# Shaping a minibinder for a VirB7 lipoprotein

The target is the putative type IV secretion system lipoprotein VirB7 from an unclassified Sphingopyxis.

Target sequence: MRKILIGLTAAVALAGCQPKPEATTPERDAKAVMEAFWKNTDANRFGANGALLADDIVFIDPIWGRYEGKEAATRFLAQFEGAGDGCCTLDRLVTDGNVGWAFWTLHAPNDEQPWVGVYQVKDGKIVFYQDIHQRVYSAEEQAAHKAAFKQAQDAKKSAKTRG

Starting binder, 78 residues: MSEEQKKEARESIRIFIRFLESNPDDPALQELARELKSVPEDDFEAQKEIIERFRREHPGEENTAVRINERLLLKLLR

The predicted pose of the binder on its target:
Amino acid sequence: MRKILIGLTAAVALAGCQPKPEATTPERDAKAVMEAFWKNTDANRFGANGALLADDIVFIDPIWGRYEGKEAATRFLAQFEGAGDGCCTLDRLVTDGNVGWAFWTLHAPNDEQPWVGVYQVKDGKIVFYQDIHQRVYSAEEQAAHKAAFKQAQDAKKSAKTRG
Amino acid sequence: MSEEQKKEARESIRIFIRFLESNPDDPALQELARELKSVPEDDFEAQKEIIERFRREHPGEENTAVRINERLLLKLLR
């Protein structure tokens, strides 16, 4: 079916003896890549998501800013390992081919914050990611989040150094 | 549209509006947010028309999240 159409058209009849189309690979299907991303996140393996990022990814966080490139975005994600246990629950995915939304919840102390991750996938890798929060964070709130995270990160480093 | 689809559409539009508002230095995105807020939350046809007009007026929109959100919203509002 598809082979006859690739050089000329999108579809025609089918059936016997045609090679199966190669299974849709992650490069054109955001759903599979987003599911892998959230599997790593659920396992508190934020840095493992680096394998899903394109070399030229643009990764945007509304609190921490913009990260360009796989190396920078992977280092950013890896910071949350251990300090982020149980932080983040995927609620649902909405996809359309190579783009999608991940609706997820941030579990803060006494606060359940709904968030959306915006994904664009190309060739099986995430080329664009942006977190969207349901409210605009004030500069004070952003500073407080950064300070709390830094304090947790420092405690983690101190515990590791003692071991 | 089913009640579940209507709920999903409303939630997605609210998120999009909040995203647009998080771009205070972009007057076109602020106007789009204002226009979407100016119609009843359940007037999906009006919201669809507003989004489609924005796309026509800004064919070179470079904000990747705007383009993705528009695409997904228009799919939901179909």
């Amino acid at each position: 079916m598809r082979k006859i159409l690739i050089g000329l058209t999108a579809a025609v009849a089918l059936a016997g003896c045609q090679p199966k189309p190669e299974a849709t690979t992650p490069e054109r299907d955001a759903k599979a890549v987003m599911e892998a991303f959230w599997k790593n996140t659920d396992a508190n393996r934020f840095g493992a998501n680096g394998a899903l990022l394109a070399d030229d990814i643009v990764f945007i966080d509304p609190i921490w800013g913009r990260y360009e490139g796989k190396e920078a975005a992977t280092r950013f994600l890896a910071q949350f390992e251990g300090a982020g246990d149980g932080c983040c629950t995927l609620d649902r995915l909405v996809t359309d081919g190579n783009v999608g939304w991940a609706f997820w919840t941030l579990h803060a102390p006494n606060d359940e914050q709904p968030w959306v991750g915006v994904y664009q996938v190309k060739d099986g890798k995430i080329v664009f990611y942006q977190d969207i929060h349901q409210r605009v964070y004030s500069a004070e709130e952003q500073a407080a989040h950064k300070a709390a995270f830094k304090q947790a990160q420092d405690a983690k480093k101190s515990a590791k150094t003692r071991g | 549209m089913s009640e579940e689809q209507k709920k999903e559409a409303r939630e997605s539009i609210r998120i999009f509006i909040r995203f647009l508002e998080s771009n205070p230095d972009d007057p076109a995105l602020q106007e789009l947010a204002r226009e979407l807020k100016s119609v009843p939350e359940d007037d999906f046809e009006a919201q669809k028309e507003i989004i489609e007009r924005f796309r026509r007026e800004h064919p070179g929109e470079e904000n990747t999240a705007v383009r993705i959100n528009e695409r997904l919203l228009l799919k939901l509002l179909r």

The site lies mostly on target strands spanning R92 to I132, with loop residues including N98, Q134 and R135. The binder meets it with helices 1 and 4. Each candidate makes one change to the working design, the best so far, and is compared with it. All structures and binding effects here are computed predictions, not experimental findings.

## 1. R71E

Problem: Binder R71, on helix 4, forms a salt bridge with target D96, hydrogen bonds to its backbone and to N98, and touches V99. What does glutamate do here?

Solution: Predicted affinity is much lower, and the change is dropped. No reliable pose emerges, but repulsion from D96 is a likely cause.

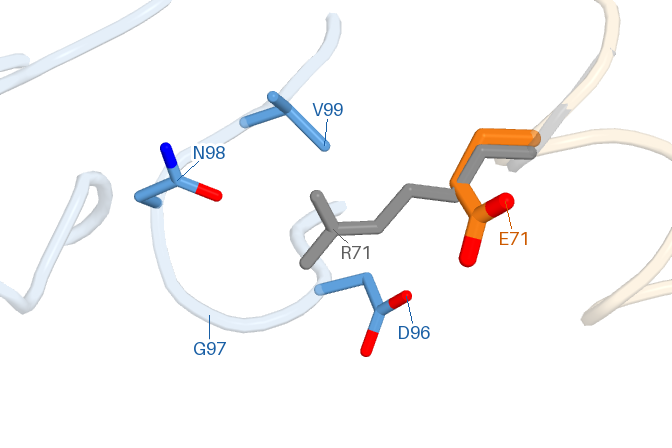
R71E overlaid on the earlier pose near target D96, N98 and V99, with the old side chain gray, the new one orange and target residues blue. Dashes in these pictures mark polar contacts in a single prediction; the text follows the consensus of the predictions, so the two can differ.

## 2. E8I

Problem: Binder E8, on helix 1, forms a salt bridge with target R92. How does isoleucine compare?

Solution: The candidate is a better predicted binder and becomes the working design. I8 rests against R92, probably using the nonpolar stem of that arginine, a contact that seems worth more than the charge pair.

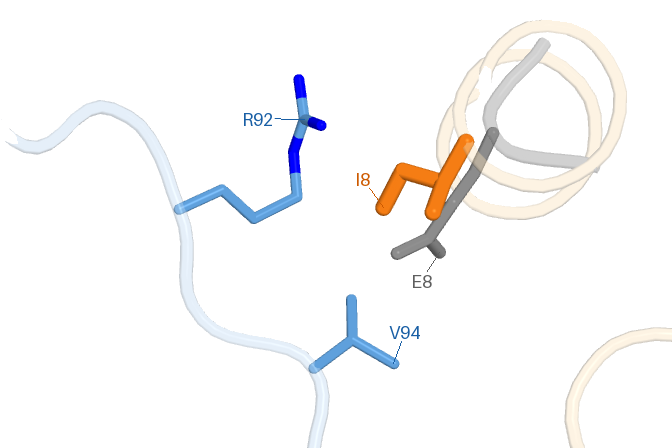
E8I beside target R92 and V94.

## 3. S12M

Problem: Binder S12, on helix 1, touches target W101. What follows if it becomes methionine?

Solution: The change is expected to enhance affinity, and it joins E8I in the working design. M12 reaches target W101, F103 and V116, plausibly filling hydrophobic space that serine leaves empty. Among other adjustments, binder E4 gains a salt bridge to target R92 while binder E11 loses its own.

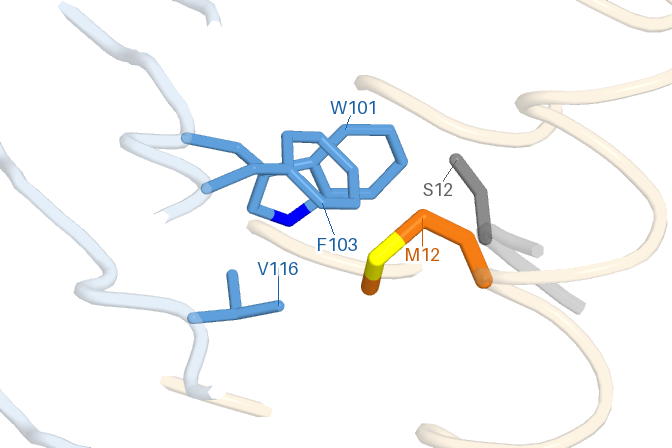
S12M with target W101, F103 and V116.

## 4. F19Y

Problem: Binder F19, on helix 1, lies against target Q130 and I132. What is the effect of tyrosine's hydroxyl?

Solution: Predicted affinity is about the same, so F19 stays. Y19 keeps both contacts and adds a hydrogen bond to Q130, which may only repay the cost of shedding water.

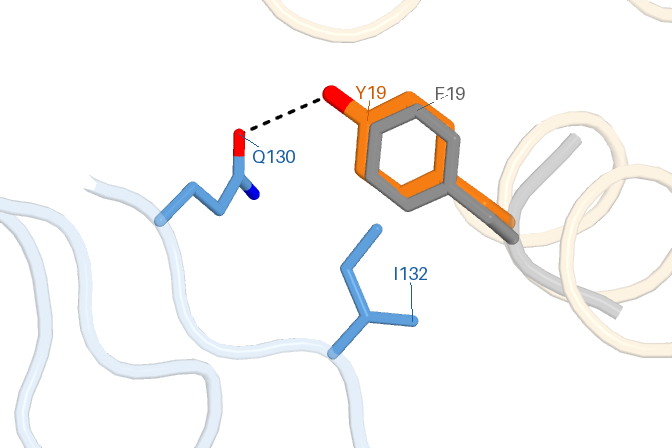
F19Y with target Q130 and I132.

## 5. E11Q

Problem: Binder E11, on helix 1, now touches target F103 and hydrogen bonds to Q134. How does neutral glutamine fare?

Solution: Expected affinity hardly moves, and E11 remains. Q11 still touches F103 but loses the hydrogen bond, suggesting that neither this bond nor the charge contributes much.

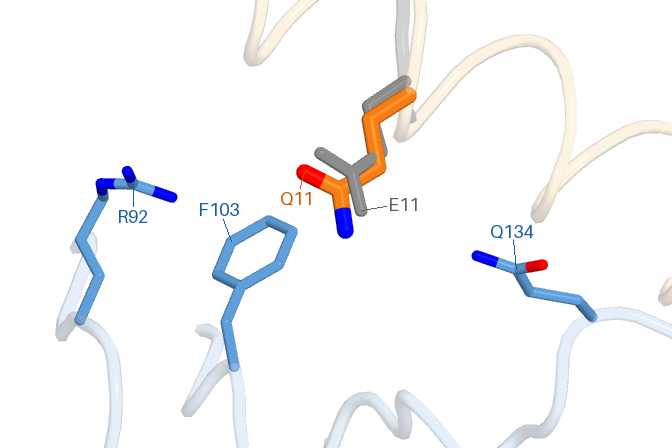
E11Q near target R92, F103 and Q134.

## 6. F19A

Problem: The ring of binder F19 covers target Q130 and I132. What happens with alanine?

Solution: This is a far poorer predicted binder, and it is set aside. A19 only grazes I132, and binder residues 11, 12 and 15 each lose a contact. The ring apparently helps seat the whole helix.

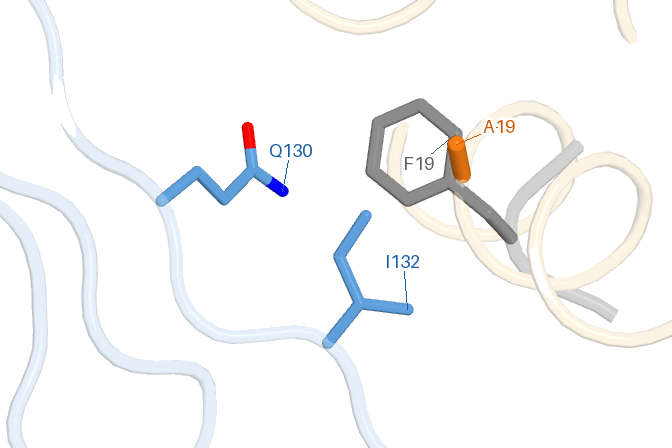
F19A beside target Q130 and I132.

## 7. I8P

Problem: Binder I8 sits against target R92 and V94. What does proline bring?

Solution: Predicted affinity is lower, so I8 is retained. P8 makes only faint contact with target R92 and F103, and the salt bridge from binder E4 disappears. Proline has less reach and lacks a backbone NH, so it may also distort helix 1.

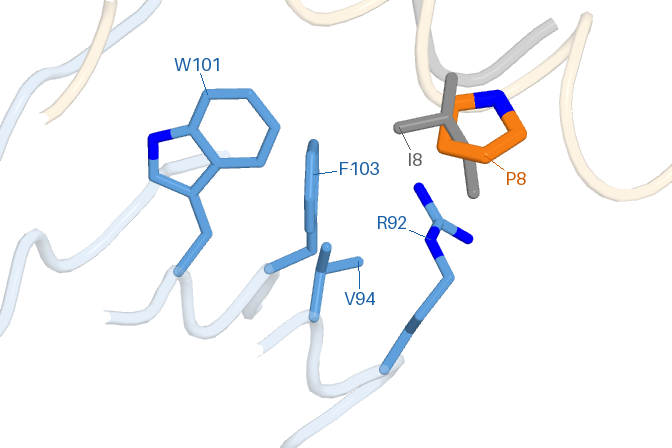
I8P near target R92, V94, W101 and F103.

## 8. M12L

Problem: Binder M12 spans target W101, F103 and V116. How does leucine, also hydrophobic, compare?

Solution: The change is expected to reduce affinity sharply and is discarded. L12 reaches only F103, while binder I68 trades target Q120 and F128 for W101. This spot seems to suit methionine's long, flexible chain better than a shorter, branched one.

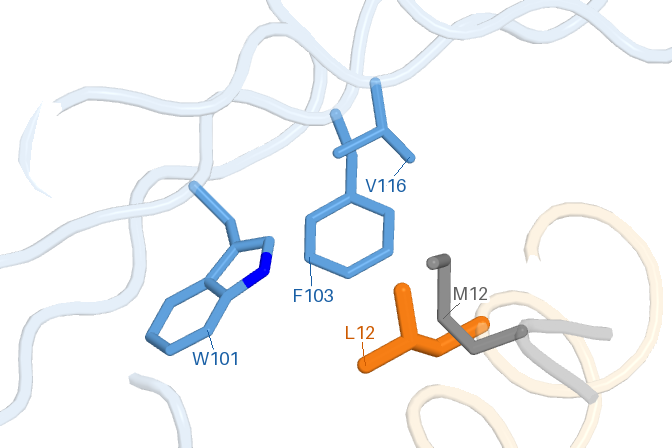
M12L among target W101, F103 and V116.

## 9. F19Q

Problem: Suppose glutamine replaces binder F19 against target Q130 and I132. What results?

Solution: Predicted affinity is much lower, and F19 stays. Q19 hydrogen bonds to Q130 but loses the packing, and the binder shifts, bringing its K7 near the like-charged target R92. Together with tyrosine and alanine, this suggests that the ring matters more than a polar bond.

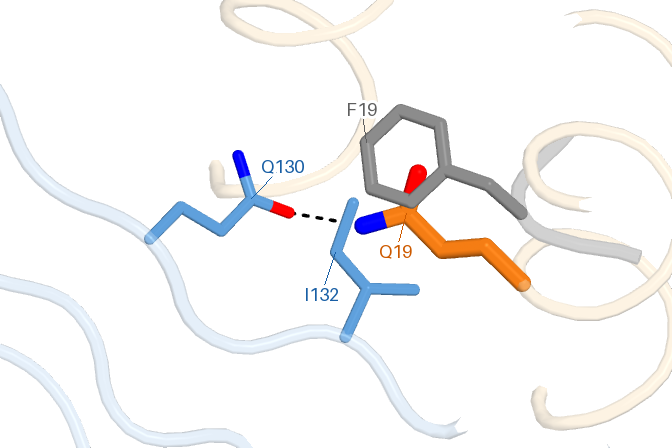
F19Q next to target Q130 and I132.

## 10. R18N

Problem: Binder R18, on helix 1, touches target Q134 and hydrogen bonds to its backbone. What about the shorter asparagine?

Solution: The two are comparable predicted binders, so R18 is kept. N18 makes both contacts, implying that arginine's length and charge are dispensable.

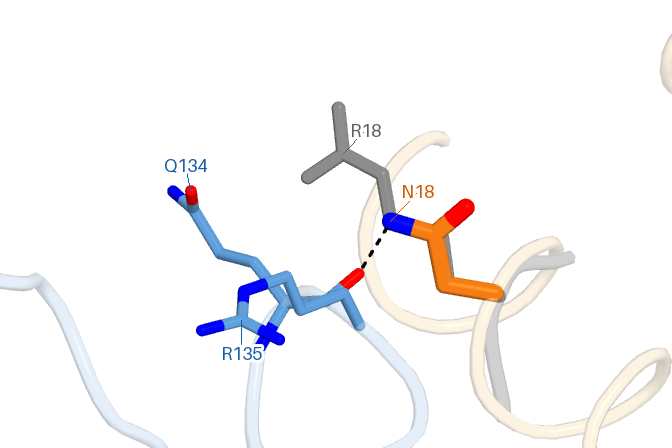
R18N with target Q134 and R135.

## 11. I68T

Problem: Binder I68, on helix 4, nestles among target V99, V118, Q120 and F128. How does threonine do?

Solution: The candidate is a much poorer predicted binder and is dropped. Its placement is too uncertain to read contacts from, but a smaller, polar side chain probably suits this largely nonpolar patch badly.

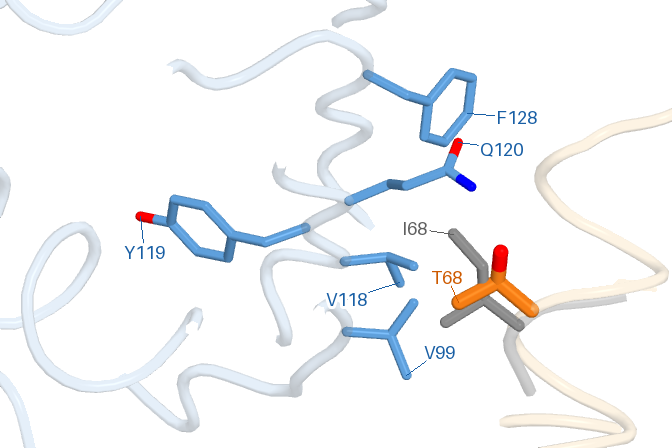
I68T overlaid on the earlier pose near target V99, V118, Q120 and F128.

## 12. K75E

Problem: Binder K75, on helix 4, lies against target D96 and forms a salt bridge with it. What does reversing the charge do?

Solution: Predicted affinity is far lower, and K75 stays. E75 finds no lasting target contact, and the binder moves, separating its I68 from target Q120 and its E4 from target R92. As at position 71, repulsion from D96 is the likely reason.

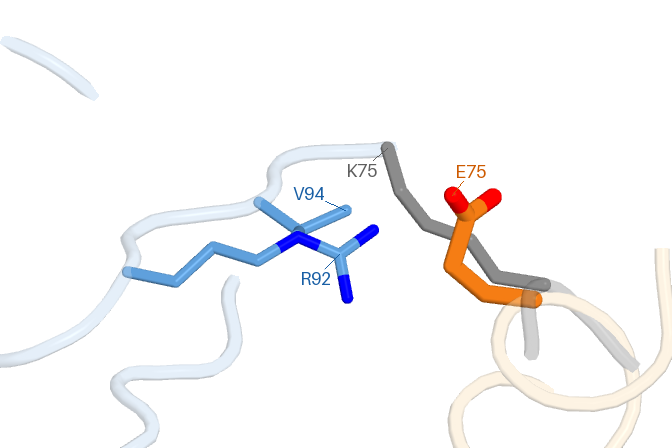
K75E, with the old binder overlaid on the new pose, and target R92 and V94.

## 13. K75R

Problem: Binder K75 pairs with target D96. How does arginine compare there?

Solution: Expected affinity is essentially unchanged, so lysine remains. R75 preserves both the packing and the salt bridge, and the two cations appear interchangeable.

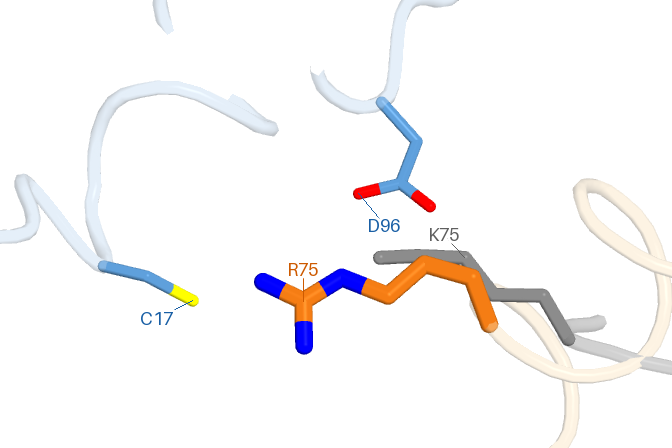
K75R with target C17 and D96.

## 14. R71Y

Problem: Binder R71 engages target D96, N98 and V99. What happens with tyrosine?

Solution: Predicted affinity holds about level, and R71 is retained. Y71 hydrogen bonds to D96 and lies against D96 and V99, without the salt bridge or the bond to N98. Positive charge therefore looks optional here, given another way to engage D96.

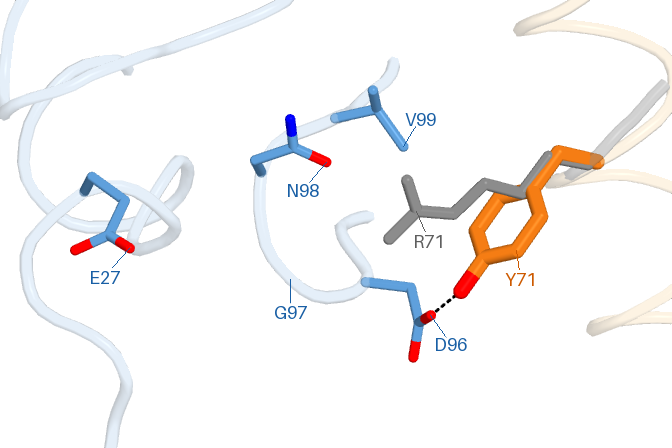
R71Y near target D96, N98 and V99.

## 15. I15V

Problem: Binder I15, on helix 1, contacts target V116, I132 and Q134. What is the effect of valine, one carbon smaller?

Solution: The change is expected to leave affinity much as it is, and I15 stays. V15 reaches all three partners, so the extra carbon seems to add little.

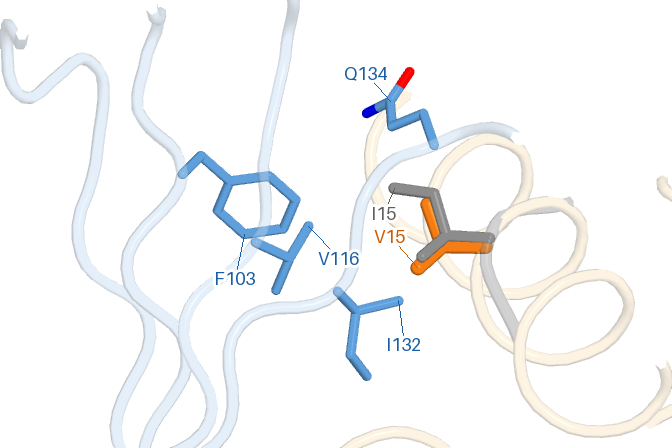
I15V among target F103, V116, I132 and Q134.

## 16. K75V

Problem: Binder K75 offers target D96 both packing and a positive charge. How does valine fare?

Solution: It gives a similar predicted binder and is not adopted. V75 touches D96 without a salt bridge, though the pose shifts and helix 1 loses contacts with target F103 and I132. The glutamate result thus probably reflects repulsion more than a missing charge pair.

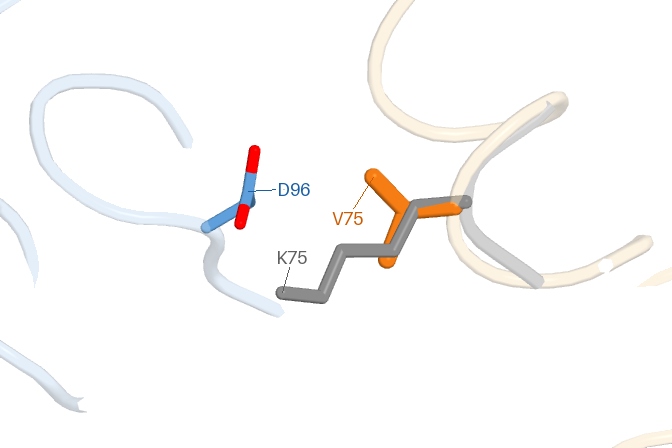
K75V beside target D96.

## 17. N69L

Problem: Binder N69, on helix 4, hydrogen bonds to target W101. What does leucine do in its place?

Solution: Predicted affinity is lower, so N69 remains. L69 gives up the bond and meets target V118 and I132, while binder M12, I15 and I68 each lose a contact. Leucine may crowd these neighbours, and the lost hydrogen bond may add to the cost.

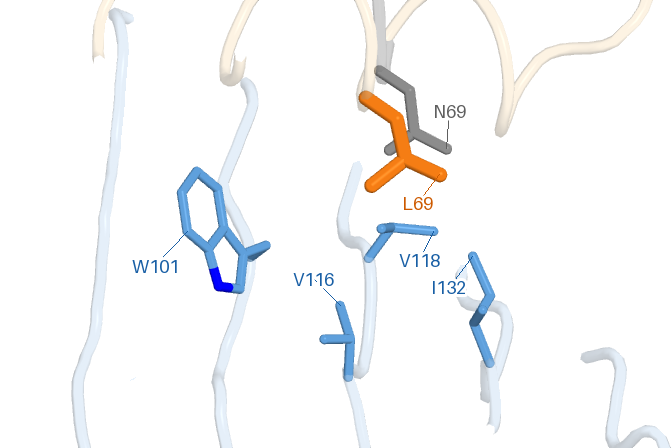
N69L with target W101, V116, V118 and I132.

## What the target wants

The best design carries E8I and S12M. It is a far better predicted binder than the start, with a confidently modelled interface.

Final sequence: MSEEQKKIAREMIRIFIRFLESNPDDPALQELARELKSVPEDDFEAQKEIIERFRREHPGEENTAVRINERLLLKLLR

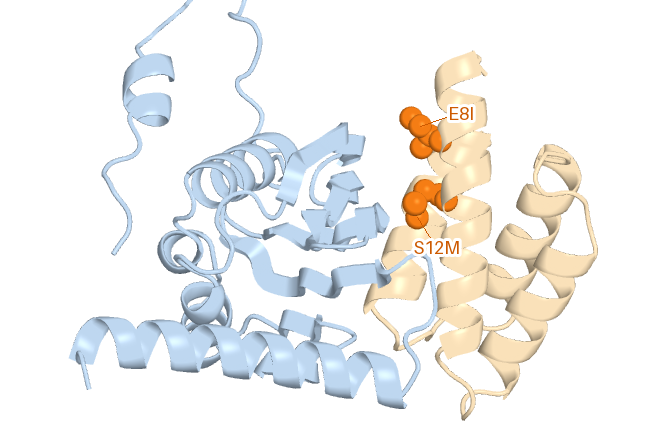
The final complex, with the target pale blue, the binder pale orange and the changed side chains as orange spheres.

The predictions favor well-fitted nonpolar side chains across the target's strands. On binder helix 1, that means isoleucine at 8 against target R92 and V94, methionine at 12 against W101, F103 and V116, isoleucine or valine at 15, and an aromatic ring at 19 over Q130 and I132. Positions 11 and 18 tolerate the polar alternatives tried.

On binder helix 4, they favor isoleucine at 68 and asparagine at 69, the latter bonded to target W101. Binder L72, L73 and L76 also touch W101 but are untested. Beside target D96, arginine or tyrosine serves at 71, and lysine, arginine or valine at 75.

They disfavor negative charge at binder positions 71 and 75, loss of the ring at 19, threonine at 68, proline at 8, and leucine at 12 or 69, where being hydrophobic is apparently not enough without the fit.